The starting design was an 88-residue minibinder with three helices, modelled against a bacterial toxin of the RelE/ParE family, from a type II toxin-antitoxin system.

Target sequence: MKVTLHPAAEQDVHEAAAFYEREGSPIVAARFVAEFKRLAALLLEHPDIGSPRSNGQRGFAMSVFPYTVVYRVIADEVRILVVKHDSKRPGFGGRRA

Starting design: MITIDEIVKKLIEYAKERLEEMVSKIGIEDEEGKKELLKELLEDMKKFGGRPSDADAFREEILAILASAFGVSPDVVEGWIKEILKKQ

The binder's first helix laid Ile4, Ile7, Val8, Leu11 and Ile12 along a largely hydrophobic stretch of the target that included Leu5, Val13, Val33 and Phe36. Farther along that helix, Arg18 formed a salt bridge with the target's Glu21. The second and third helices gathered Leu41, Met45, Ile62, Ile65 and Leu66 around the target's Ile27, while Asp56, in the loop between them, paired with the target's Arg31.

All structures and changes in binding described here came from computation, not experiment. A script made each candidate by applying one or more replacements to the parent sequence, meaning the best design up to that point.

## Candidate 1: Leu11Gln

Leu11Gln was predicted to be deleterious and was dropped. In the binder's first helix, leucine had rested against the target's His14 and Val33. Glutamine kept the target's Val33 but traded His14 for Ala29 and Ala30, and neighbouring contacts shifted, with binder Ile7 leaving target Leu5. A polar amide was probably a poor match for this nonpolar surface, and a new salt bridge from binder Asp5 to target Lys37 did not make up the difference.

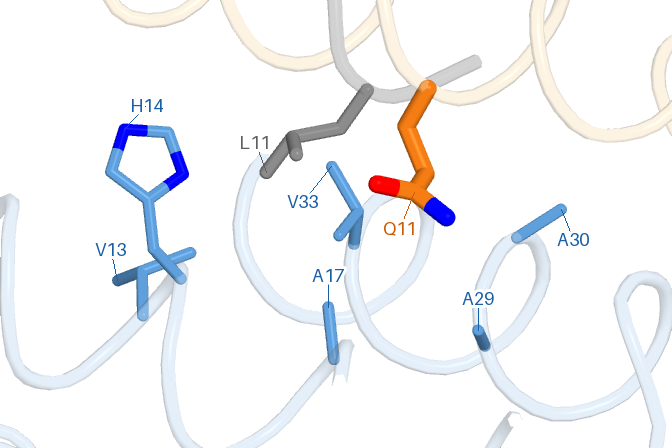
Leu11Gln, with the old side chain in gray, the new one in orange and target residues, including His14, Ala29, Ala30 and Val33, in blue. Each close-up shows one of several predicted models, with close polar atoms joined by dashes; only those that persist from model to model count as bonds in the text.

## Candidate 2: Phe58Gln

Predicted binding was stronger with Phe58Gln, which became part of the parent sequence. The phenylalanine, in the third helix, had made no consistent contact with the target, whereas glutamine settled against the target's Ala34. That alanine lies near the charged Glu35 and Arg38, so a flexible polar side chain may have suited the surroundings better than an aromatic ring. The gain came despite the loss of the salt bridge between binder Glu61 and target Lys37.

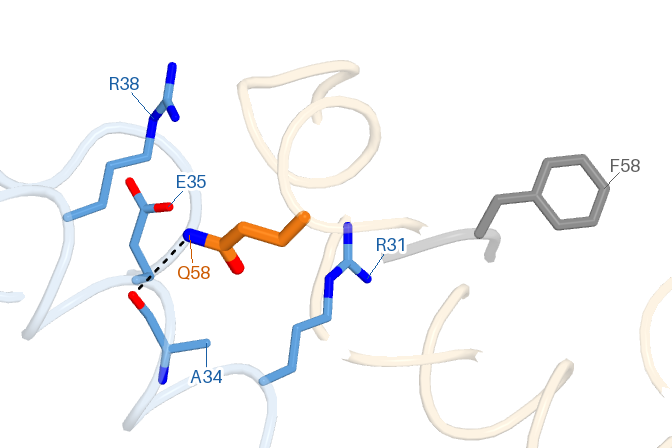
Phe58Gln beside target Arg31, Ala34, Glu35 and Arg38, with the old binder superimposed on the new pose.

## Candidate 3: Asp44Asn + Leu66Glu

Together, Asp44Asn + Leu66Glu were predicted to be neutral, leaving the parent sequence unchanged. Position 44, in the second helix, still touched the target's Gly24, and position 66, in the third, still touched the target's Ile27. Binder Gln58 gained a hydrogen bond to target Glu35, while binder Leu19 and Leu41 lost their packing against target Pro26 and Ile27, respectively. Glutamate's methylene groups may have stood in for part of the leucine, although the two replacements could also have offset each other.

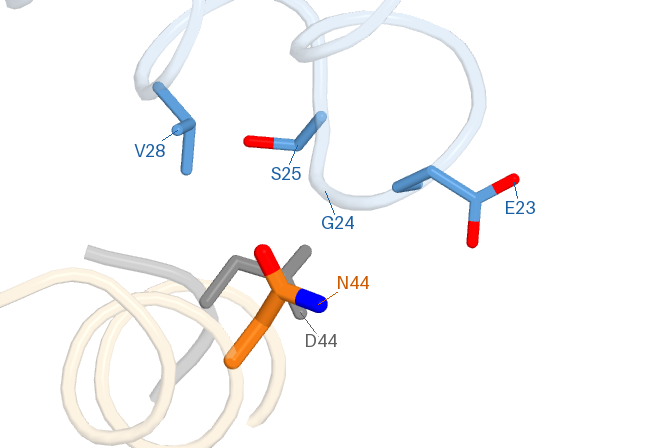
Asp44Asn near target Glu23, Gly24, Ser25 and Val28.

## Candidate 4: Leu66Lys

With Leu66Lys, the modelled interaction got much weaker, so leucine stayed. Lysine still reached the target's Ile27, but binder Met45 and Ile62 both lost hold of that residue. Binder Arg59 gained a salt bridge with target Glu35 while also coming close to the like-charged target Arg31. Since glutamate had been tolerated at position 66 in the preceding pair, polarity alone seemed an unlikely cause. Lysine more plausibly unsettled the surrounding packing, perhaps through its positive charge.

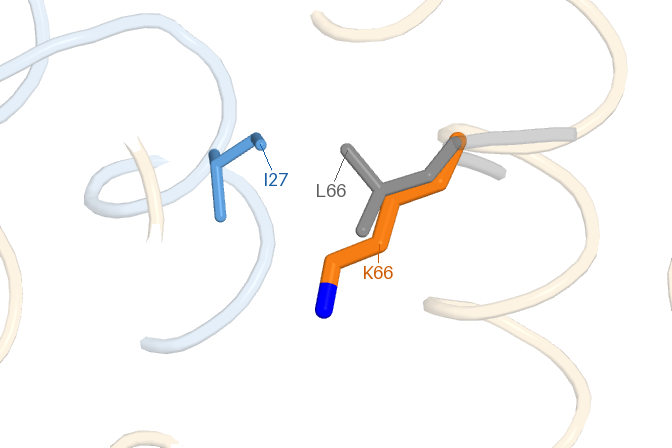
Leu66Lys next to target Ile27.

## Candidate 5: Ser53Asn

Ser53Asn left predicted binding about the same and was not adopted. Neither serine nor asparagine engaged the target consistently from this spot in the loop between the second and third helices. Exchanging small polar side chains there apparently offered little to gain or lose.

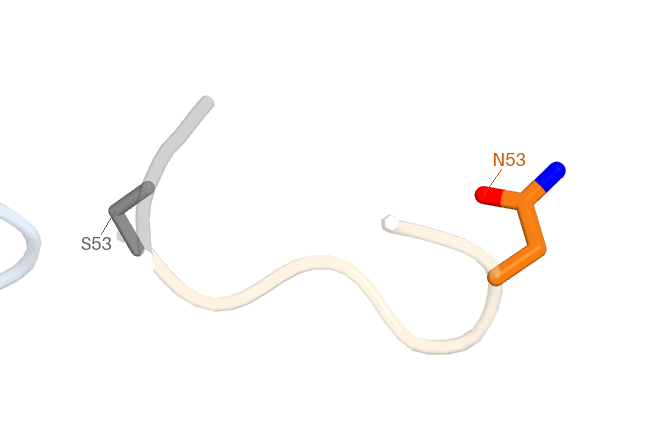
Ser53Asn, with the old binder overlaid on the new pose and no target residue near enough to draw.

## Candidate 6: Arg18Asn + Leu66Met

The pair Arg18Asn + Leu66Met was predicted to be strongly deleterious and was discarded. In the first helix, the salt bridge from Arg18 to target Glu21 became a hydrogen bond from asparagine, while contact with target Pro26 survived. Methionine at 66 still met the target's Ile27, but binder Leu19 no longer did. Giving up a charge pair for a shorter, neutral side chain was a plausible cost, though neither replacement was tried alone and the blame could not be assigned.

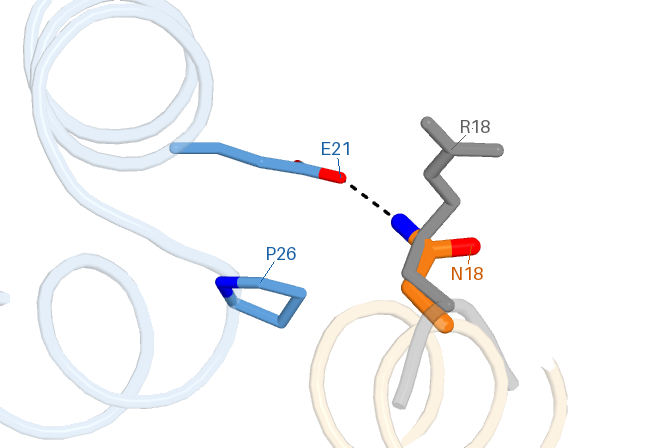
Arg18Asn with target Glu21 and Pro26.

## Candidate 7: Asp54Trp

Asp54Trp was predicted to be neutral, and the parent sequence kept its aspartate. Even the large indole ring found no lasting partner on the target from this loop position, just as aspartate had found none. A hydrogen bond appeared between binder Gln58 and target Glu35 without any evident benefit.

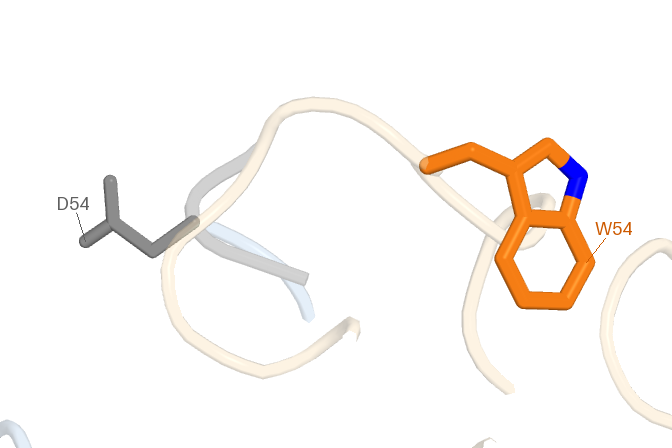
Asp54Trp, with the old binder placed on the new pose and no target residue within drawing range.

## Candidate 8: Tyr14Arg + Ala15Leu

The modelled interaction was essentially unchanged by Tyr14Arg + Ala15Leu, so neither first-helix replacement was retained. Tyrosine had only grazed the target's Glu21, and arginine made no persistent contact. Leucine at 15 kept alanine's contacts with target Pro26 and Ala30 and extended to Glu21 and Ala29. Touching more of the target did not amount to an improvement, at least in this pairing.

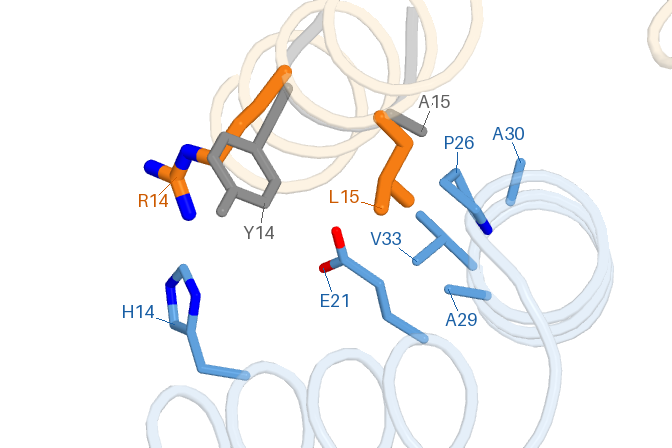
Tyr14Arg + Ala15Leu, with target residues including Glu21, Pro26, Ala29 and Ala30.

## Candidate 9: Leu66Trp

Leu66Trp made predicted binding weaker and was set aside. Tryptophan stayed against the target's Ile27, but binder Leu19, Leu41 and Asp44 lost their respective contacts with target Pro26, Ile27 and Gly24. The bulky ring may have crowded the helices where they converged. The salt bridge from binder Glu61 to target Lys37 returned, but did not rescue the candidate.

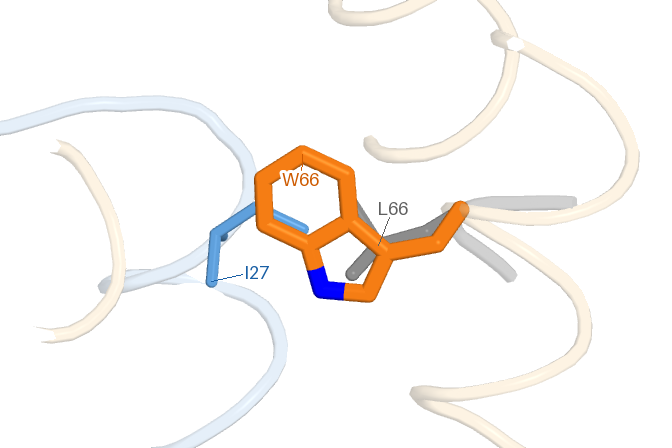
Leu66Trp beside target Ile27.

## Candidate 10: Met45Leu

Met45Leu was predicted to be beneficial and entered the parent sequence. In the model of the outgoing parent, this second-helix methionine had packed only against the target's Ile27. Leucine kept that contact and also reached target Val28 and Arg31. Its branched, less flexible side chain probably fitted more snugly among these residues, including the nonpolar stem of the arginine.

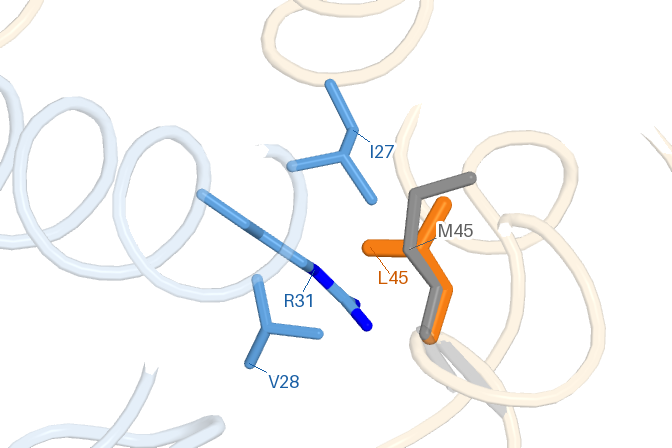
Met45Leu among target Ile27, Val28 and Arg31.

## Candidate 11: Ile4Val

Predicted binding held steady with Ile4Val, and the parent sequence stayed as it was. Near the start of the first helix, valine preserved the contacts with target Val3, Phe36 and Ala40 but, being a carbon smaller, gave up Thr4 and Leu5. Meanwhile, binder Met1 picked up the target's Pro7. The site seemed to accept either branched hydrophobic residue.

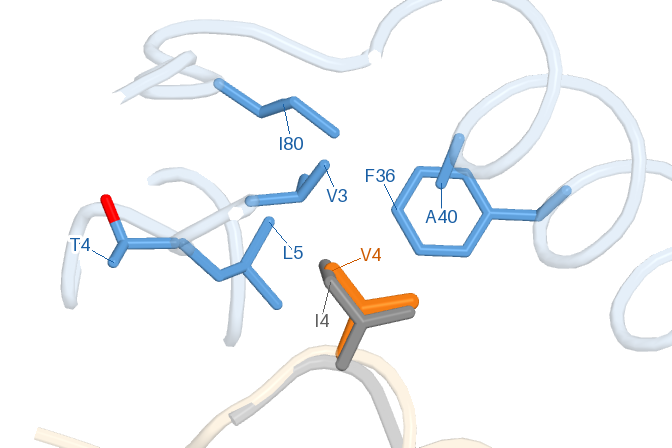
Ile4Val with target Val3, Thr4, Leu5, Phe36, Ala40 and Ile80.

## Candidate 12: Ile4Val + Gly50Ala

With Ile4Val + Gly50Ala, the modelled interaction got stronger, and both replacements were carried forward. Alanine, in the loop after the second helix, kept glycine's backbone hydrogen bond to target Arg31 and added packing against target Phe65. Valine lay against target Val3, Leu5, Phe36 and Ala40. Elsewhere, binder Ile2 formed a backbone-to-backbone hydrogen bond with target Leu5, and binder Lys47 bonded to the backbone of target Glu23, although binder Ile65 left target Ile27.

Because Ile4Val alone had been neutral on the same parent, the gain pointed to Gly50Ala, by itself or in concert with valine. The added methyl group may have both filled a small gap and steadied the loop.

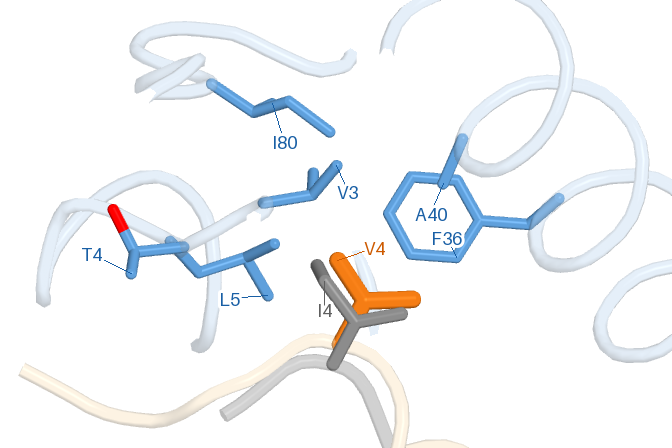
The Ile4Val part of the pair, with target residues including Val3, Leu5, Phe36 and Ala40.

## Candidate 13: Glu60Lys

Glu60Lys was predicted to make no real difference and was not kept. Neither side chain had a stable contact with the target from this third-helix position, which likely explained why even a charge reversal went unnoticed.

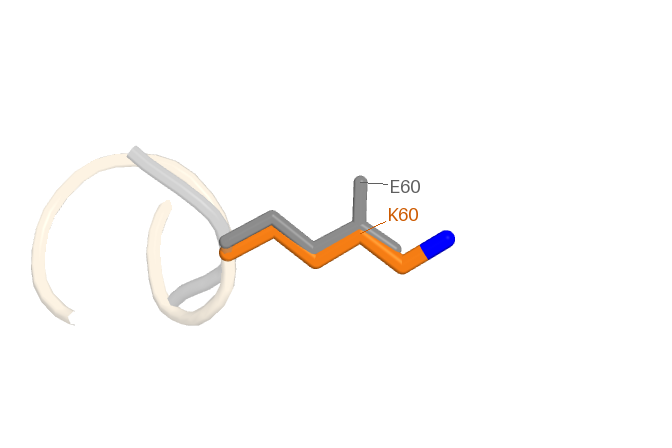
Glu60Lys, with no target residue close enough to appear.

## Candidate 14: Leu11Gln + Leu19Phe

Predicted binding was weaker for Leu11Gln + Leu19Phe, and both first-helix replacements were rejected. Glutamine kept the contact with target Val33 and added a hydrogen bond to target His14, while phenylalanine touched target Pro26 and Ile27 as leucine had. Toward the binder's N-terminus, however, Met1, Ile2 and Ile7 lost packing against target Thr4, Leu5 and Val13, respectively. The result echoed Leu11Gln alone, leaving the contribution of Leu19Phe unresolved.

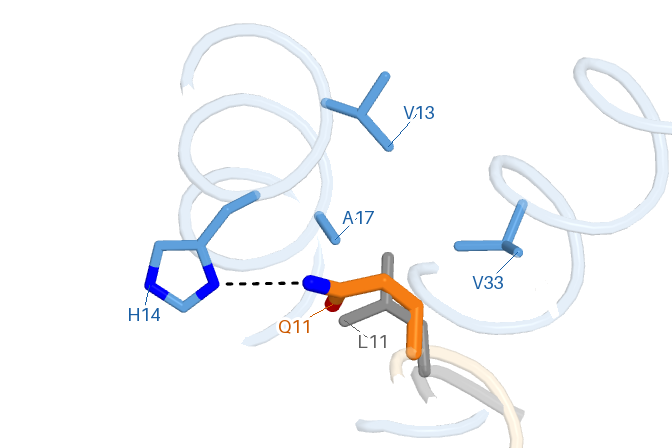
Leu11Gln near target Val13, His14, Ala17 and Val33.

## Candidate 15: Ile12Leu

Ile12Leu was predicted to be deleterious, so isoleucine remained. Both isomers met the target's Ala30 and Val33 from the middle of the first helix. The losses lay on either side, where binder Met1, Val4 and Leu19 came away from target Thr4, Leu5 and Ile27, respectively. Moving the side chain's branch point may have changed how the whole helix was seated.

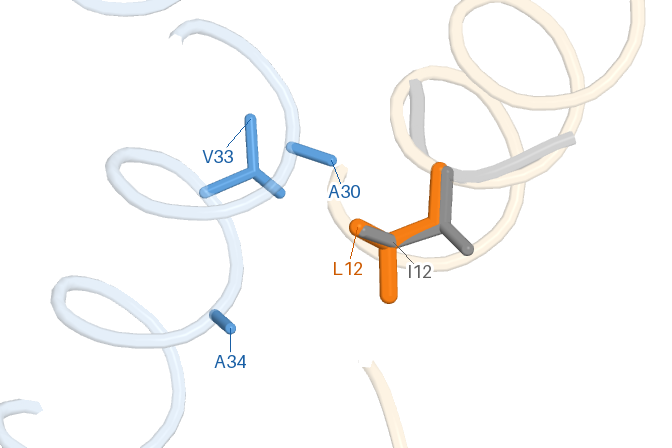
Ile12Leu alongside target Ala30, Val33 and Ala34.

## Candidate 16: Ser53Pro

Ser53Pro weakened the modelled interaction and was left out. Proline, like serine, made no regular contact with the target from this loop. Yet binder Val4 lost target Leu5, binder Asp44 lost target Gly24, and binder Lys47 lost its hydrogen bond to target Glu23. Since asparagine had been tolerated here, proline's constrained backbone was the likelier cause, perhaps by reshaping the loop.

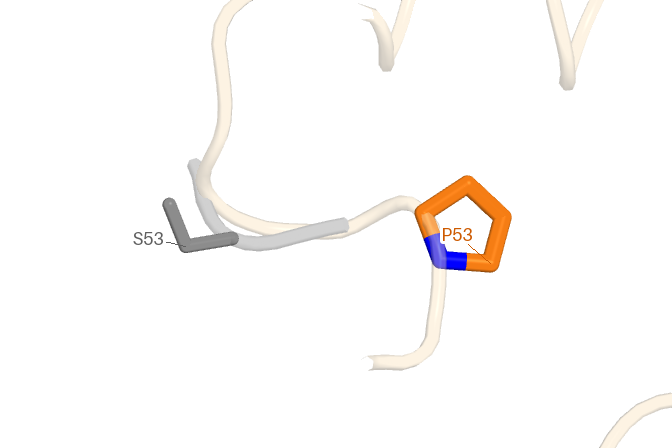
Ser53Pro, with the old binder aligned to the new pose and no target residue near enough to show.

## The resulting design

The best design overall was candidate 12, which carried Ile4Val + Met45Leu + Gly50Ala + Phe58Gln relative to the start. Its predicted binding was much stronger than that of the starting design, and its interface was modelled with confidence.

Final sequence: MITVDEIVKKLIEYAKERLEEMVSKIGIEDEEGKKELLKELLEDLKKFGARPSDADAQREEILAILASAFGVSPDVVEGWIKEILKKQ

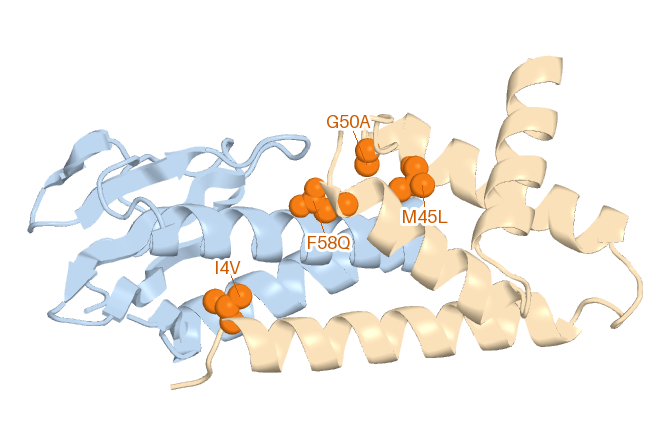
The whole final complex, with the target in pale blue, the binder in pale orange and the side chains that differ from the start as orange spheres.

## What the predictions favored

Along the target's Leu5, Val13, Ala30, Val33 and Phe36, the predictions favored a row of aliphatic side chains at binder positions 4, 7, 8, 11 and 12. Position 4 accepted valine or isoleucine, but position 11 preferred leucine to glutamine, and position 12 preferred isoleucine even to leucine. Around the target's Ile27, the preferred cluster comprised binder Leu19, Leu41, Leu45, Ile62 and Leu66, with leucine outperforming methionine at 45.

Around these patches, the best model placed binder Ala50 against target Phe65 and binder Gln58 within hydrogen-bonding reach of the backbone of target Ala34. It also retained salt bridges from binder Arg18 to target Glu21 and from binder Asp56 to target Arg31. Replacements at the noncontacting binder positions 53, 54 and 60 brought no predicted gain. The choices to avoid were lysine or tryptophan at 66, proline at 53, glutamine at 11, leucine at 12 and the pair Arg18Asn + Leu66Met, all of which cost modelled contacts beyond the replaced residues themselves.